# Side-chain requirements of an Fv against a carboxymuconolactone decarboxylase-like protein

The target was a carboxymuconolactone decarboxylase-like domain-containing protein from Gammaproteobacteria.

Target sequence: MSKGAMPEKFIDYTLEHLFGDVWQGDELSLEQRSLITCTILVALNREAEQRIHFPGARNLGVKRDQLEAMITHAAHYAGWPVAASAFRVLAEVWPVEE

Starting Fv, numbered sequentially along each chain: VH: EVQLQESGPSLVKPSQTLSLTCSVTGDSIDYGHWSWIRKFPGNKLEYMGYIKYDGKIYYHPSLKSRISITRDTSKNQYYLQLNSVTTEDTATYYCARRIFSYWGQGTSVTVSS VL: DIVLTQSPATLSVTPGDSVSLSCRASQSVYLFFHWYQQKSHESPRLLIKYTSFPHSGIPSRFSGSGSGTDFTLSINSVETEDFGMYFCQQHISKLTTFGGGTKLEIK

Here is the predicted structure of the unmutated complex.
Amino acid sequence: MSKGAMPEKFIDYTLEHLFGDVWQGDELSLEQRSLITCTILVALNREAEQRIHFPGARNLGVKRDQLEAMITHAAHYAGWPVAASAFRVLAEVWPVEE
Amino acid sequence: EVQLQESGPSLVKPSQTLSLTCSVTGDSIDYGHWSWIRKFPGNKLEYMGYIKYDGKIYYHPSLKSRISITRDTSKNQYYLQLNSVTTEDTATYYCARRIFSYWGQGTSVTVSS
Amino acid sequence: DIVLTQSPATLSVTPGDSVSLSCRASQSVYLFFHWYQQKSHESPRLLIKYTSFPHSGIPSRFSGSGSGTDFTLSINSVETEDFGMYFCQQHISKLTTFGGGTKLEIK
């Protein structure tokens, strides 16, 4: 996100609607909303943002195998190269424990 | 530049209703979320609740039976009513946009006979 | 309710010292975490938003870090104007909450 390129008021209005309304809805849990966000970042090949949001998903209770299943699912809809990239990011920020 | 200004009485008697007004300039209350926050003696902040651009409200559970937040979009103002006050409601009251770049200056309210 | 616990309650320093203020959340607040400064007789002033992003006009000596449940506000080379109260806030839930504050005072 090019934070310094947008007017502060524009950022505040956008985030107020997203965080103050969309994320506050009871229709989806915080875990589900985080998983959806991660899925979009995988599909758009946004690796830098994945490094933030994959640990964020873990902190909200999303399991590693749920992220793996999501990436595999996304491969069939958004392409195998973006899924491969997402698996590399996941391994980087959430290594497999022995 | 968004500005918020609180107004209302500085002294309220126990068991009565505290009523405050927030006047907003530089932005419309038809967009965003508009909050009331209070600071007790001893510097503890308590979030009281908000009113959204669509008129929906959220209240702190501990205040839910006594609080009302309303608005008048034609005046670009929103309001706090807190019923049945006690001395424990003595605080500085702030209005603020919920995603908090903008706070009012605060108004000190004492609840005393 | 998400409880935010700030430590220390009071921090006494000499201008020029570098300091860190801590805030811990009782459960994850994801990215929705902010730091405020409040000087005597003033309204709270937003310093750092969304964990690590300085608000407009905030001096570069202020920085934020952390994630999930553990957050830190750092002040490099404290100036006399920096003394006052510092509050953390979470915004992940409808019931936004604040920490109890850290008083930064001159030694």

All structures and outcomes below were computed rather than measured, and remain plausible but untested predictions.

## The CDR1 loops and their neighbours

The first mutant combined VH p.Lys52Arg, VH p.Tyr53Arg and VL p.Phe32Arg. VH Lys52 had formed a salt bridge and VH Tyr53 a hydrogen bond with target Asp21, while VL Phe32 lay against target Phe19 and Trp23. Binding was predicted to weaken, and the starting design remained the current lead. No reliable pose emerged, although placing a charge against aromatic rings may have been costly.

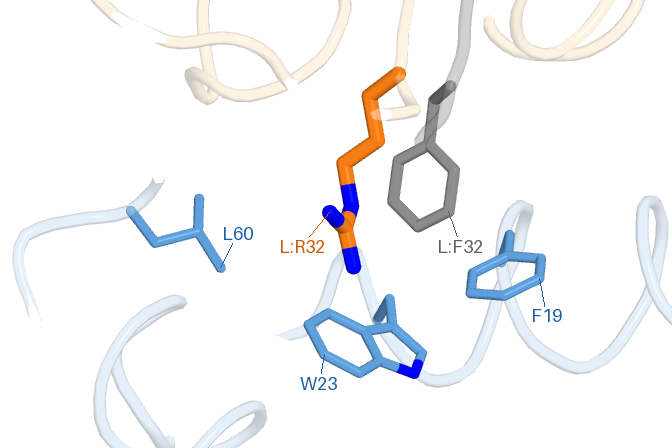
VL p.Phe32Arg is shown with the old side chain in gray, the new in orange, and target Phe19, Trp23 and Leu60 in blue. Throughout, dashed lines are the polar contacts of just the one model drawn; the text goes by what most predictions agree on, which may be fewer bonds.

VH p.Gly32Pro and VH p.Arg98Tyr replaced residues that grazed the target around Glu16, while VL p.Phe32Ile removed the ring beside target Phe19 and Trp23. Predicted affinity was essentially unchanged, and the changes were not kept. VH Pro32 met target Glu16, and VH Tyr98 hydrogen-bonded to the target backbone at Leu15 and Gly20. However, the pose shifted, VL Ile32 missed target Trp23, and contacts with target Tyr13 disappeared, perhaps cancelling the gains.

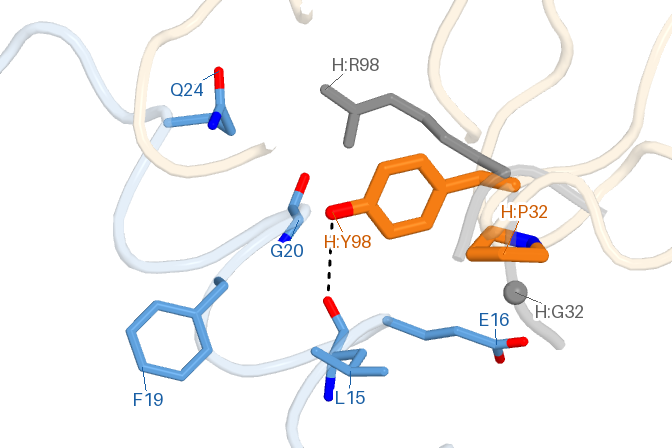
VH p.Arg98Tyr and VH p.Gly32Pro are shown with target Leu15, Glu16 and Gly20.

The next mutant carried VH p.Asp27Gly, VL p.Tyr30Asn and VL p.Tyr50Val. VH Asp27 had hydrogen-bonded to target Tyr13, VL Tyr30 had touched target Trp23, His53, Gly56 and Leu60, and VL Tyr50 had covered target Leu15 and Phe19. The set was expected to reduce affinity and was dropped. Its placement was uncertain, but the smaller side chains probably buried less surface.

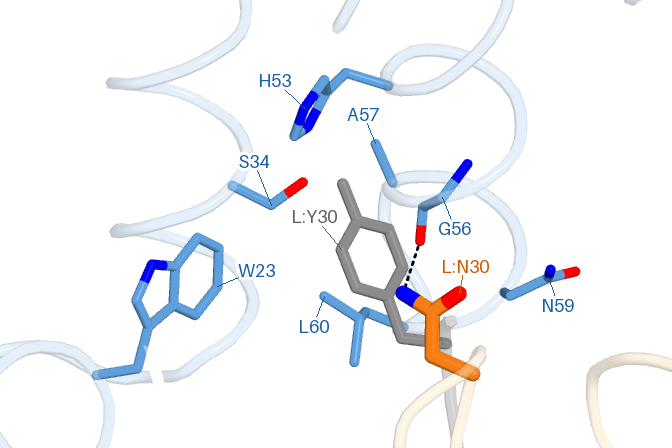
VL p.Tyr30Asn is shown with target Trp23, His53, Gly56 and Leu60.

VL p.Tyr30Trp revisited that site, alongside VH p.His33Tyr and VL p.Ile92Leu. VH His33 had made a backbone hydrogen bond with target Glu16; VL Ile92 had made one with target Gln24 and touched target Leu30. The modelled interface improved, and this mutant became the current lead. In a shifted pose, VL Trp30 gave up the tyrosine's hydrogen bond to target His53 but spanned target Phe19, Trp23, Gly56, Asn59 and Leu60. VH Tyr33 hydrogen-bonded to target Asp21, and VL Leu92 stayed against target Leu30. Elsewhere, VL Ser28 bonded to target Asn59 and VL Lys49 paired with target Asp12, while contacts with target Tyr13 were lost. The broad indole plausibly suited this largely nonpolar patch, although its contribution was not isolated.

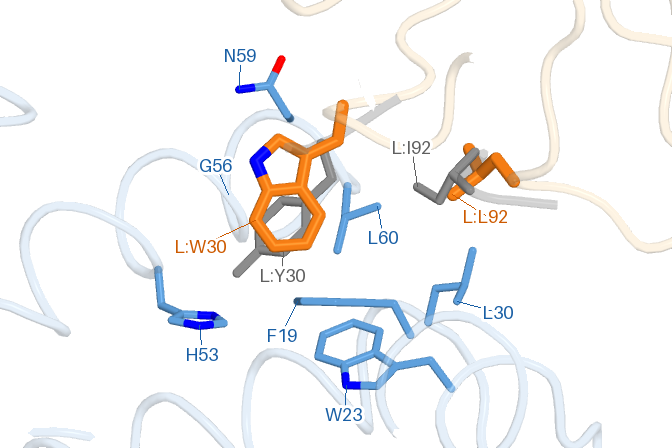
VL p.Tyr30Trp and VL p.Ile92Leu are shown with target Phe19, Trp23, Leu30 and Leu60.

## The hydrophobic surface and its margins

VL p.Phe32Lys, p.Ser52Met and p.Phe53Leu were introduced together. VL Phe32 had touched target Phe19, VL Ser52 had made a backbone hydrogen bond with target Lys3, and VL Phe53 had rested on target Met1, Lys3, Ile11 and Leu15. Binding was predicted to weaken greatly, and the current lead stood. No dependable structure resulted; losing both rings and adding charge at a hydrophobic site offered a possible explanation.

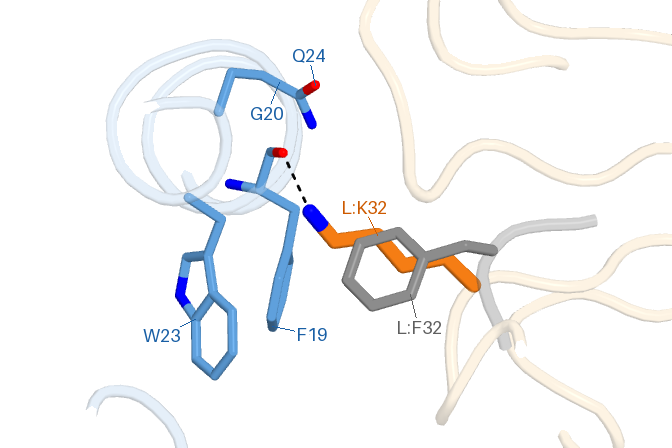
VL p.Phe32Lys is shown with target Phe19 and Trp23.

In the following mutant, VH p.Tyr33Phe altered a hydrogen-bond partner of target Asp21, VH p.Arg98Ile a residue without stable contacts, and VL p.Leu92Tyr the neighbour of target Leu30. The modelled interface deteriorated sharply, and the set was discarded. Without a credible pose, the cause remained unresolved.

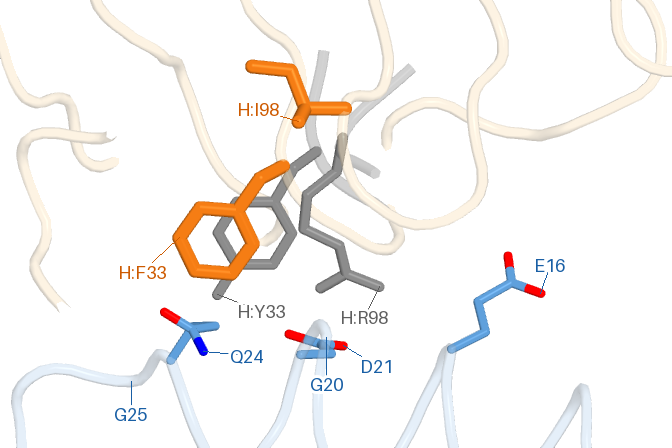
VH p.Tyr33Phe and VH p.Arg98Ile are shown with target Glu16, Asp21 and Gln24.

The reversion VL p.Trp30Tyr, beside target Trp23 and Leu60, came with VL p.Tyr50Phe and p.Ser56Asn. VL Tyr50 had covered target Leu15 and Phe19 and hydrogen-bonded to the former's backbone, whereas VL Ser56 only brushed target Glu8. The changes were expected to reduce affinity substantially and were rejected. The Fv could not be placed reliably, but loss of the indole or the VL Tyr50 hydroxyl may have contributed.

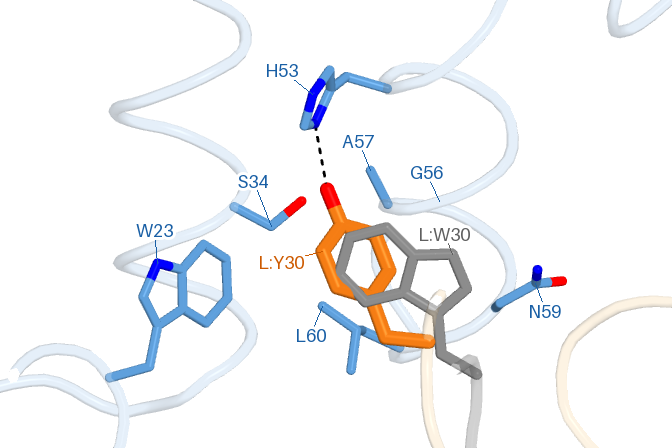
VL p.Trp30Tyr is shown with target Trp23, His53, Asn59 and Leu60.

VH p.Tyr33Phe, beside target Asp21, was then combined with VH p.Ile57Thr, which affected no stable contact, and VL p.Phe53Tyr, on the target's N-terminal patch. Predicted binding hardly changed, and the current lead was retained. VH Phe33 moved against target Gln24, VH Thr57 remained free, and VL Tyr53 kept target Met1, Ile11 and Leu15. Target Glu27 gained a hydrogen bond from VH Tyr53 but also approached the like charge of VH Asp54. The VH Tyr33 hydroxyl thus seemed dispensable here, which cast suspicion on its earlier companions, VH p.Arg98Ile and VL p.Leu92Tyr.

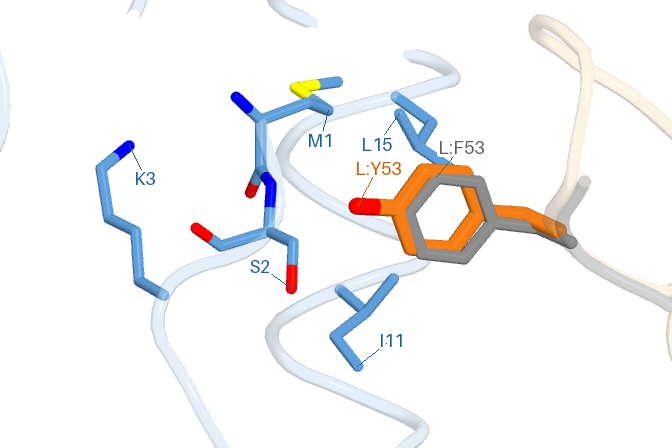
VL p.Phe53Tyr is shown with target Met1, Lys3, Ile11 and Leu15.

VL p.Leu31Ile, p.His55Gln and p.Ser93Lys all replaced residues that lacked persistent target contacts in the current lead. The mutant was predicted to strengthen binding, and all three changes were carried forward. Only VL Ile31 engaged the target, at Phe19. Its branching near the backbone may have brought a methyl group closer to that ring, although indirect effects of the other changes could not be excluded.

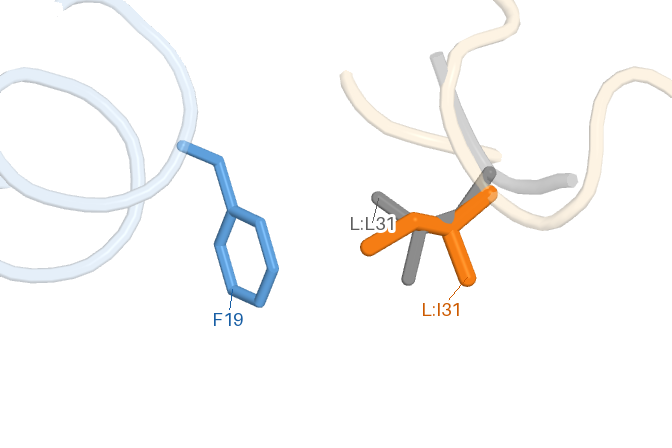
VL p.Leu31Ile is shown with target Phe19.

## The acidic helix face and the polar contacts

VH p.Tyr53Leu, p.Arg97Glu and p.Phe100His came next. VH Tyr53 had touched target Asp21, VH Arg97 had skimmed target Glu16, and VH Phe100 had lain against target Asp12, Leu15 and Glu16. The combination was expected to enhance affinity and became the current lead. VH Leu53 and VH Glu97 made no lasting contact, and VH His100 retained only target Glu16. Meanwhile VH Tyr31 gained a hydrogen bond to target Asp21, and VH Ile99 exchanged target Gly20 for Asp21. A polar imidazole may have suited the acidic surroundings better than a phenyl ring, but the contacts did not fully explain the gain.

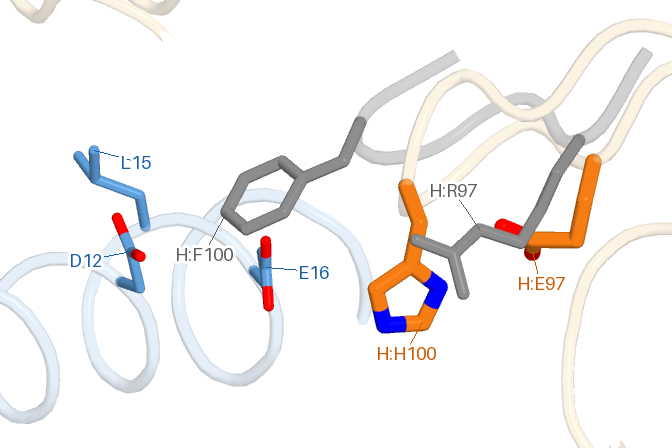
VH p.Phe100His and VH p.Arg97Glu are shown with target Asp12, Leu15 and Glu16.

Another mutant carried VL p.Ser28Leu, p.Ile31Thr and p.Lys49Val. VL Ser28 had hydrogen-bonded to the backbone and side chain of target Asn59, VL Ile31 had touched target Phe19, and the framework residue VL Lys49 had formed salt bridges with target Asp12 and Glu16. Binding was predicted to weaken severely, so none was kept. No trustworthy pose was obtained, but the inability of leucine and valine to replace those polar bonds was a likely factor.

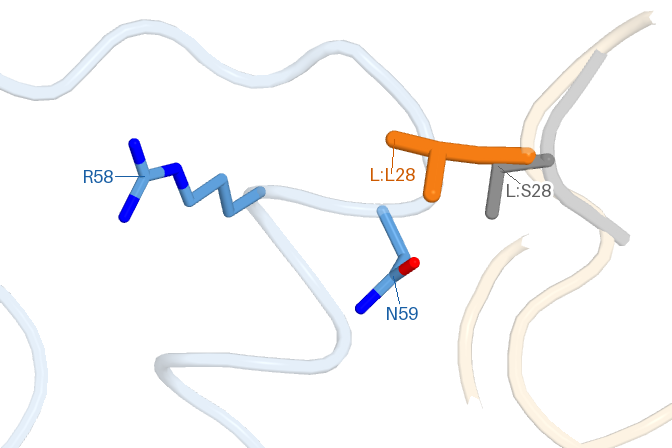
VL p.Ser28Leu, overlaid on the earlier design's pose, is shown with target Arg58 and Asn59.

VH p.Tyr33His, VH p.Arg98Asp and VL p.Ser52Asp replaced, respectively, a hydrogen-bond partner of target Asp21, a marginal neighbour of target Gln24 and a backbone partner of target Lys3. The modelled interface deteriorated, leaving the current lead in place. VL Asp52 added a salt bridge to target Lys3, but neither new VH residue held the target, and VH Tyr31 lost its bond to target Asp21. Losses around that aspartate apparently outweighed the new ion pair.

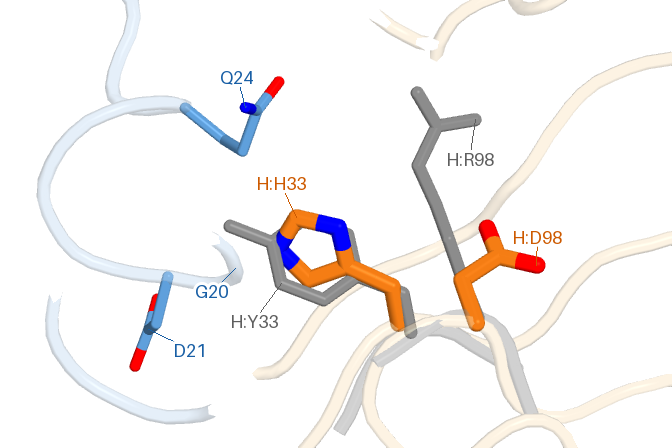
VH p.Tyr33His and VH p.Arg98Asp are shown with target Gly20, Asp21 and Gln24.

VH p.Tyr31Phe and VL p.Ser28Tyr altered hydrogen-bond partners of target Asp21 and Asn59, respectively, while VH p.Ile99Thr changed a residue lying across target Glu16 and Asp21. These were expected to reduce affinity and were not adopted. VH Phe31 disengaged, and VH Thr99 scarcely reached target Glu16. VL Tyr28 touched target Asn59 and Leu60 without hydrogen bonding, and VL Trp30 lost target Gly56 and Asn59, suggesting that the larger neighbour crowded the indole.

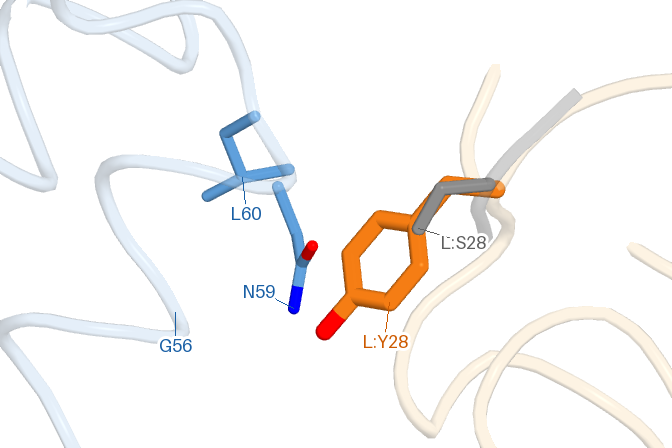
VL p.Ser28Tyr is shown with target Gly56, Asn59 and Leu60.

VH p.Tyr33Thr and VH p.Ile99Val, both at contacts with target Asp21, were joined by VL p.Phe32Ile, at target Phe19. The modelled interface deteriorated markedly, and the mutant was set aside. VH Thr33 made no stable contact, VH Val99 kept only target Glu16, and VL Ile32 merely grazed target Phe19. VH Tyr31 also lost its hydrogen bond and VL Ile31 its packing, so the shorter side chains may have loosened both chains' hold.

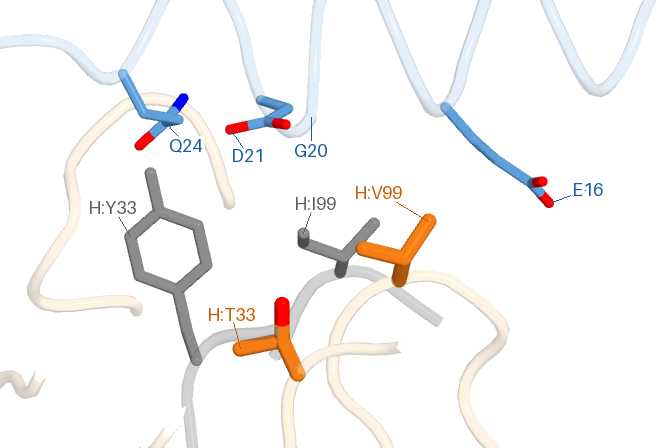
VH p.Ile99Val and VH p.Tyr33Thr are shown with target Glu16, Gly20 and Asp21.

## VL CDR2 and adjoining positions

VH p.His100Asn, VL p.Lys49Arg and VL p.Tyr50Val were examined together. VH His100 had touched target Glu16, VL Lys49 had bridged target Asp12 and Glu16, and VL Tyr50 had covered target Leu15 and Phe19 while bonding to the target backbone at Leu15 and Gly20. Binding was predicted to weaken greatly, and the current lead was kept. VH Asn100 made only slight contact, VL Arg49 lost the bridge to target Glu16, and VL Val50 reached only target Leu15. VL Trp30 also left target Phe19 and Trp23. Every mutant replacing VL Tyr50 had fared worse, consistent with a role for its ring and hydroxyl, though it was never changed alone.

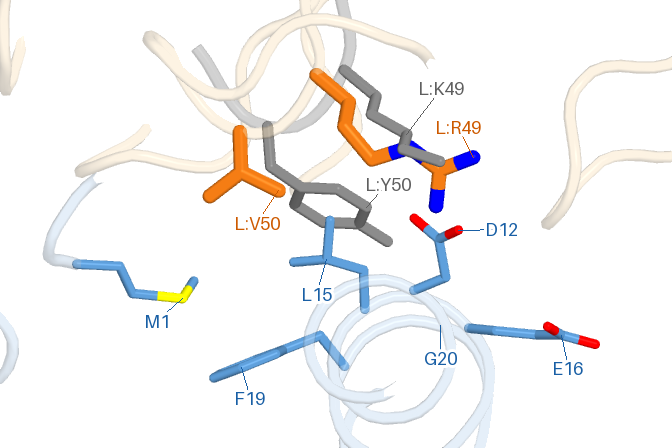
VL p.Lys49Arg and VL p.Tyr50Val are shown with target Asp12, Leu15, Glu16 and Phe19.

VL p.Ile31Ser, p.Phe53Ile and p.His91Tyr affected, in turn, a contact with target Phe19, the ring over target Met1, Lys3, Ile11 and Leu15, and a faint contact with target Gln24. The set was expected to reduce affinity sharply and was discarded. Its binding geometry remained uncertain; reduced hydrophobic coverage was one possible cause.

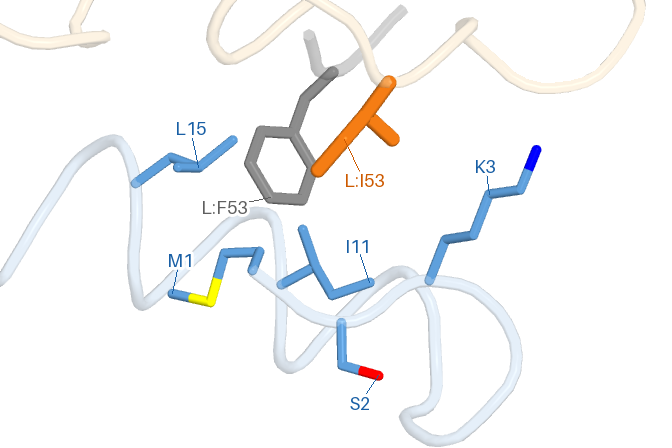
VL p.Phe53Ile is shown with target Met1, Lys3, Ile11 and Leu15.

VL p.Phe32Ile was also tried with VL p.Ser52Thr and p.Ser56Pro, where the old residues had met target Phe19, Lys3 and, marginally, Glu8. The modelled interface deteriorated severely, and the changes were dropped. Each new residue kept its predecessor's partner, but VL Ile31 lost target Phe19 and VL Phe53 lost target Met1, despite new contacts elsewhere. These differences explained the large effect poorly. Since VL p.Phe32Ile had also appeared in a neutral mutant, any cost may have been masked there or depended on context.

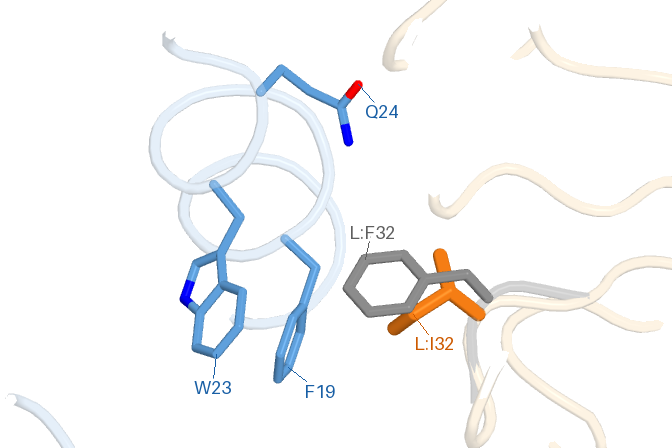
VL p.Phe32Ile is shown with target Phe19, Trp23 and Gln24.

## The interface as a whole

The best design carried VH p.His33Tyr, p.Tyr53Leu, p.Arg97Glu and p.Phe100His, with VL p.Tyr30Trp, p.Leu31Ile, p.His55Gln, p.Ile92Leu and p.Ser93Lys. It was predicted to bind far more strongly than the starting Fv, although its interface was modelled with only moderate confidence.

Final Fv: VH: EVQLQESGPSLVKPSQTLSLTCSVTGDSIDYGYWSWIRKFPGNKLEYMGYIKLDGKIYYHPSLKSRISITRDTSKNQYYLQLNSVTTEDTATYYCAERIHSYWGQGTSVTVSS VL: DIVLTQSPATLSVTPGDSVSLSCRASQSVWIFFHWYQQKSHESPRLLIKYTSFPQSGIPSRFSGSGSGTDFTLSINSVETEDFGMYFCQQHLKKLTTFGGGTKLEIK

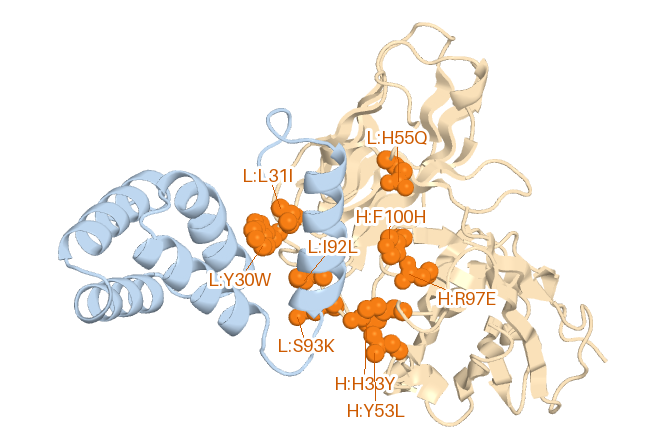
The final complex is shown with the target in pale blue, the binder in pale orange and side chains differing from the start as orange spheres.

The predictions favored broad hydrophobic coverage by VL: Trp30 across the patch around target Trp23 and Leu60, Ile31 and Phe32 against target Phe19, Leu92 against target Leu30, and an aromatic ring at position 53 over target Met1, Ile11 and Leu15. They also favored specific polar partners, namely a small VL Ser28 beside target Asn59, VL Lys49 between target Asp12 and Glu16, and VL Tyr50 bonded to the helix backbone. VL Lys94 paired with target Asp26 but was never varied. On VH, the favored arrangement placed Tyr31, Tyr33 and Ile99 around target Asp21 and His100 beside target Glu16, with phenylalanine tolerated at VH position 33 in one combination.

The predictions disfavored mutants that put charge at VL position 32, shrank the contacting aromatic residues, enlarged VL Ser28 or disrupted the VL Lys49 salt bridges. Because changes always came in groups, these preferences were better supported for combinations than for any single residue.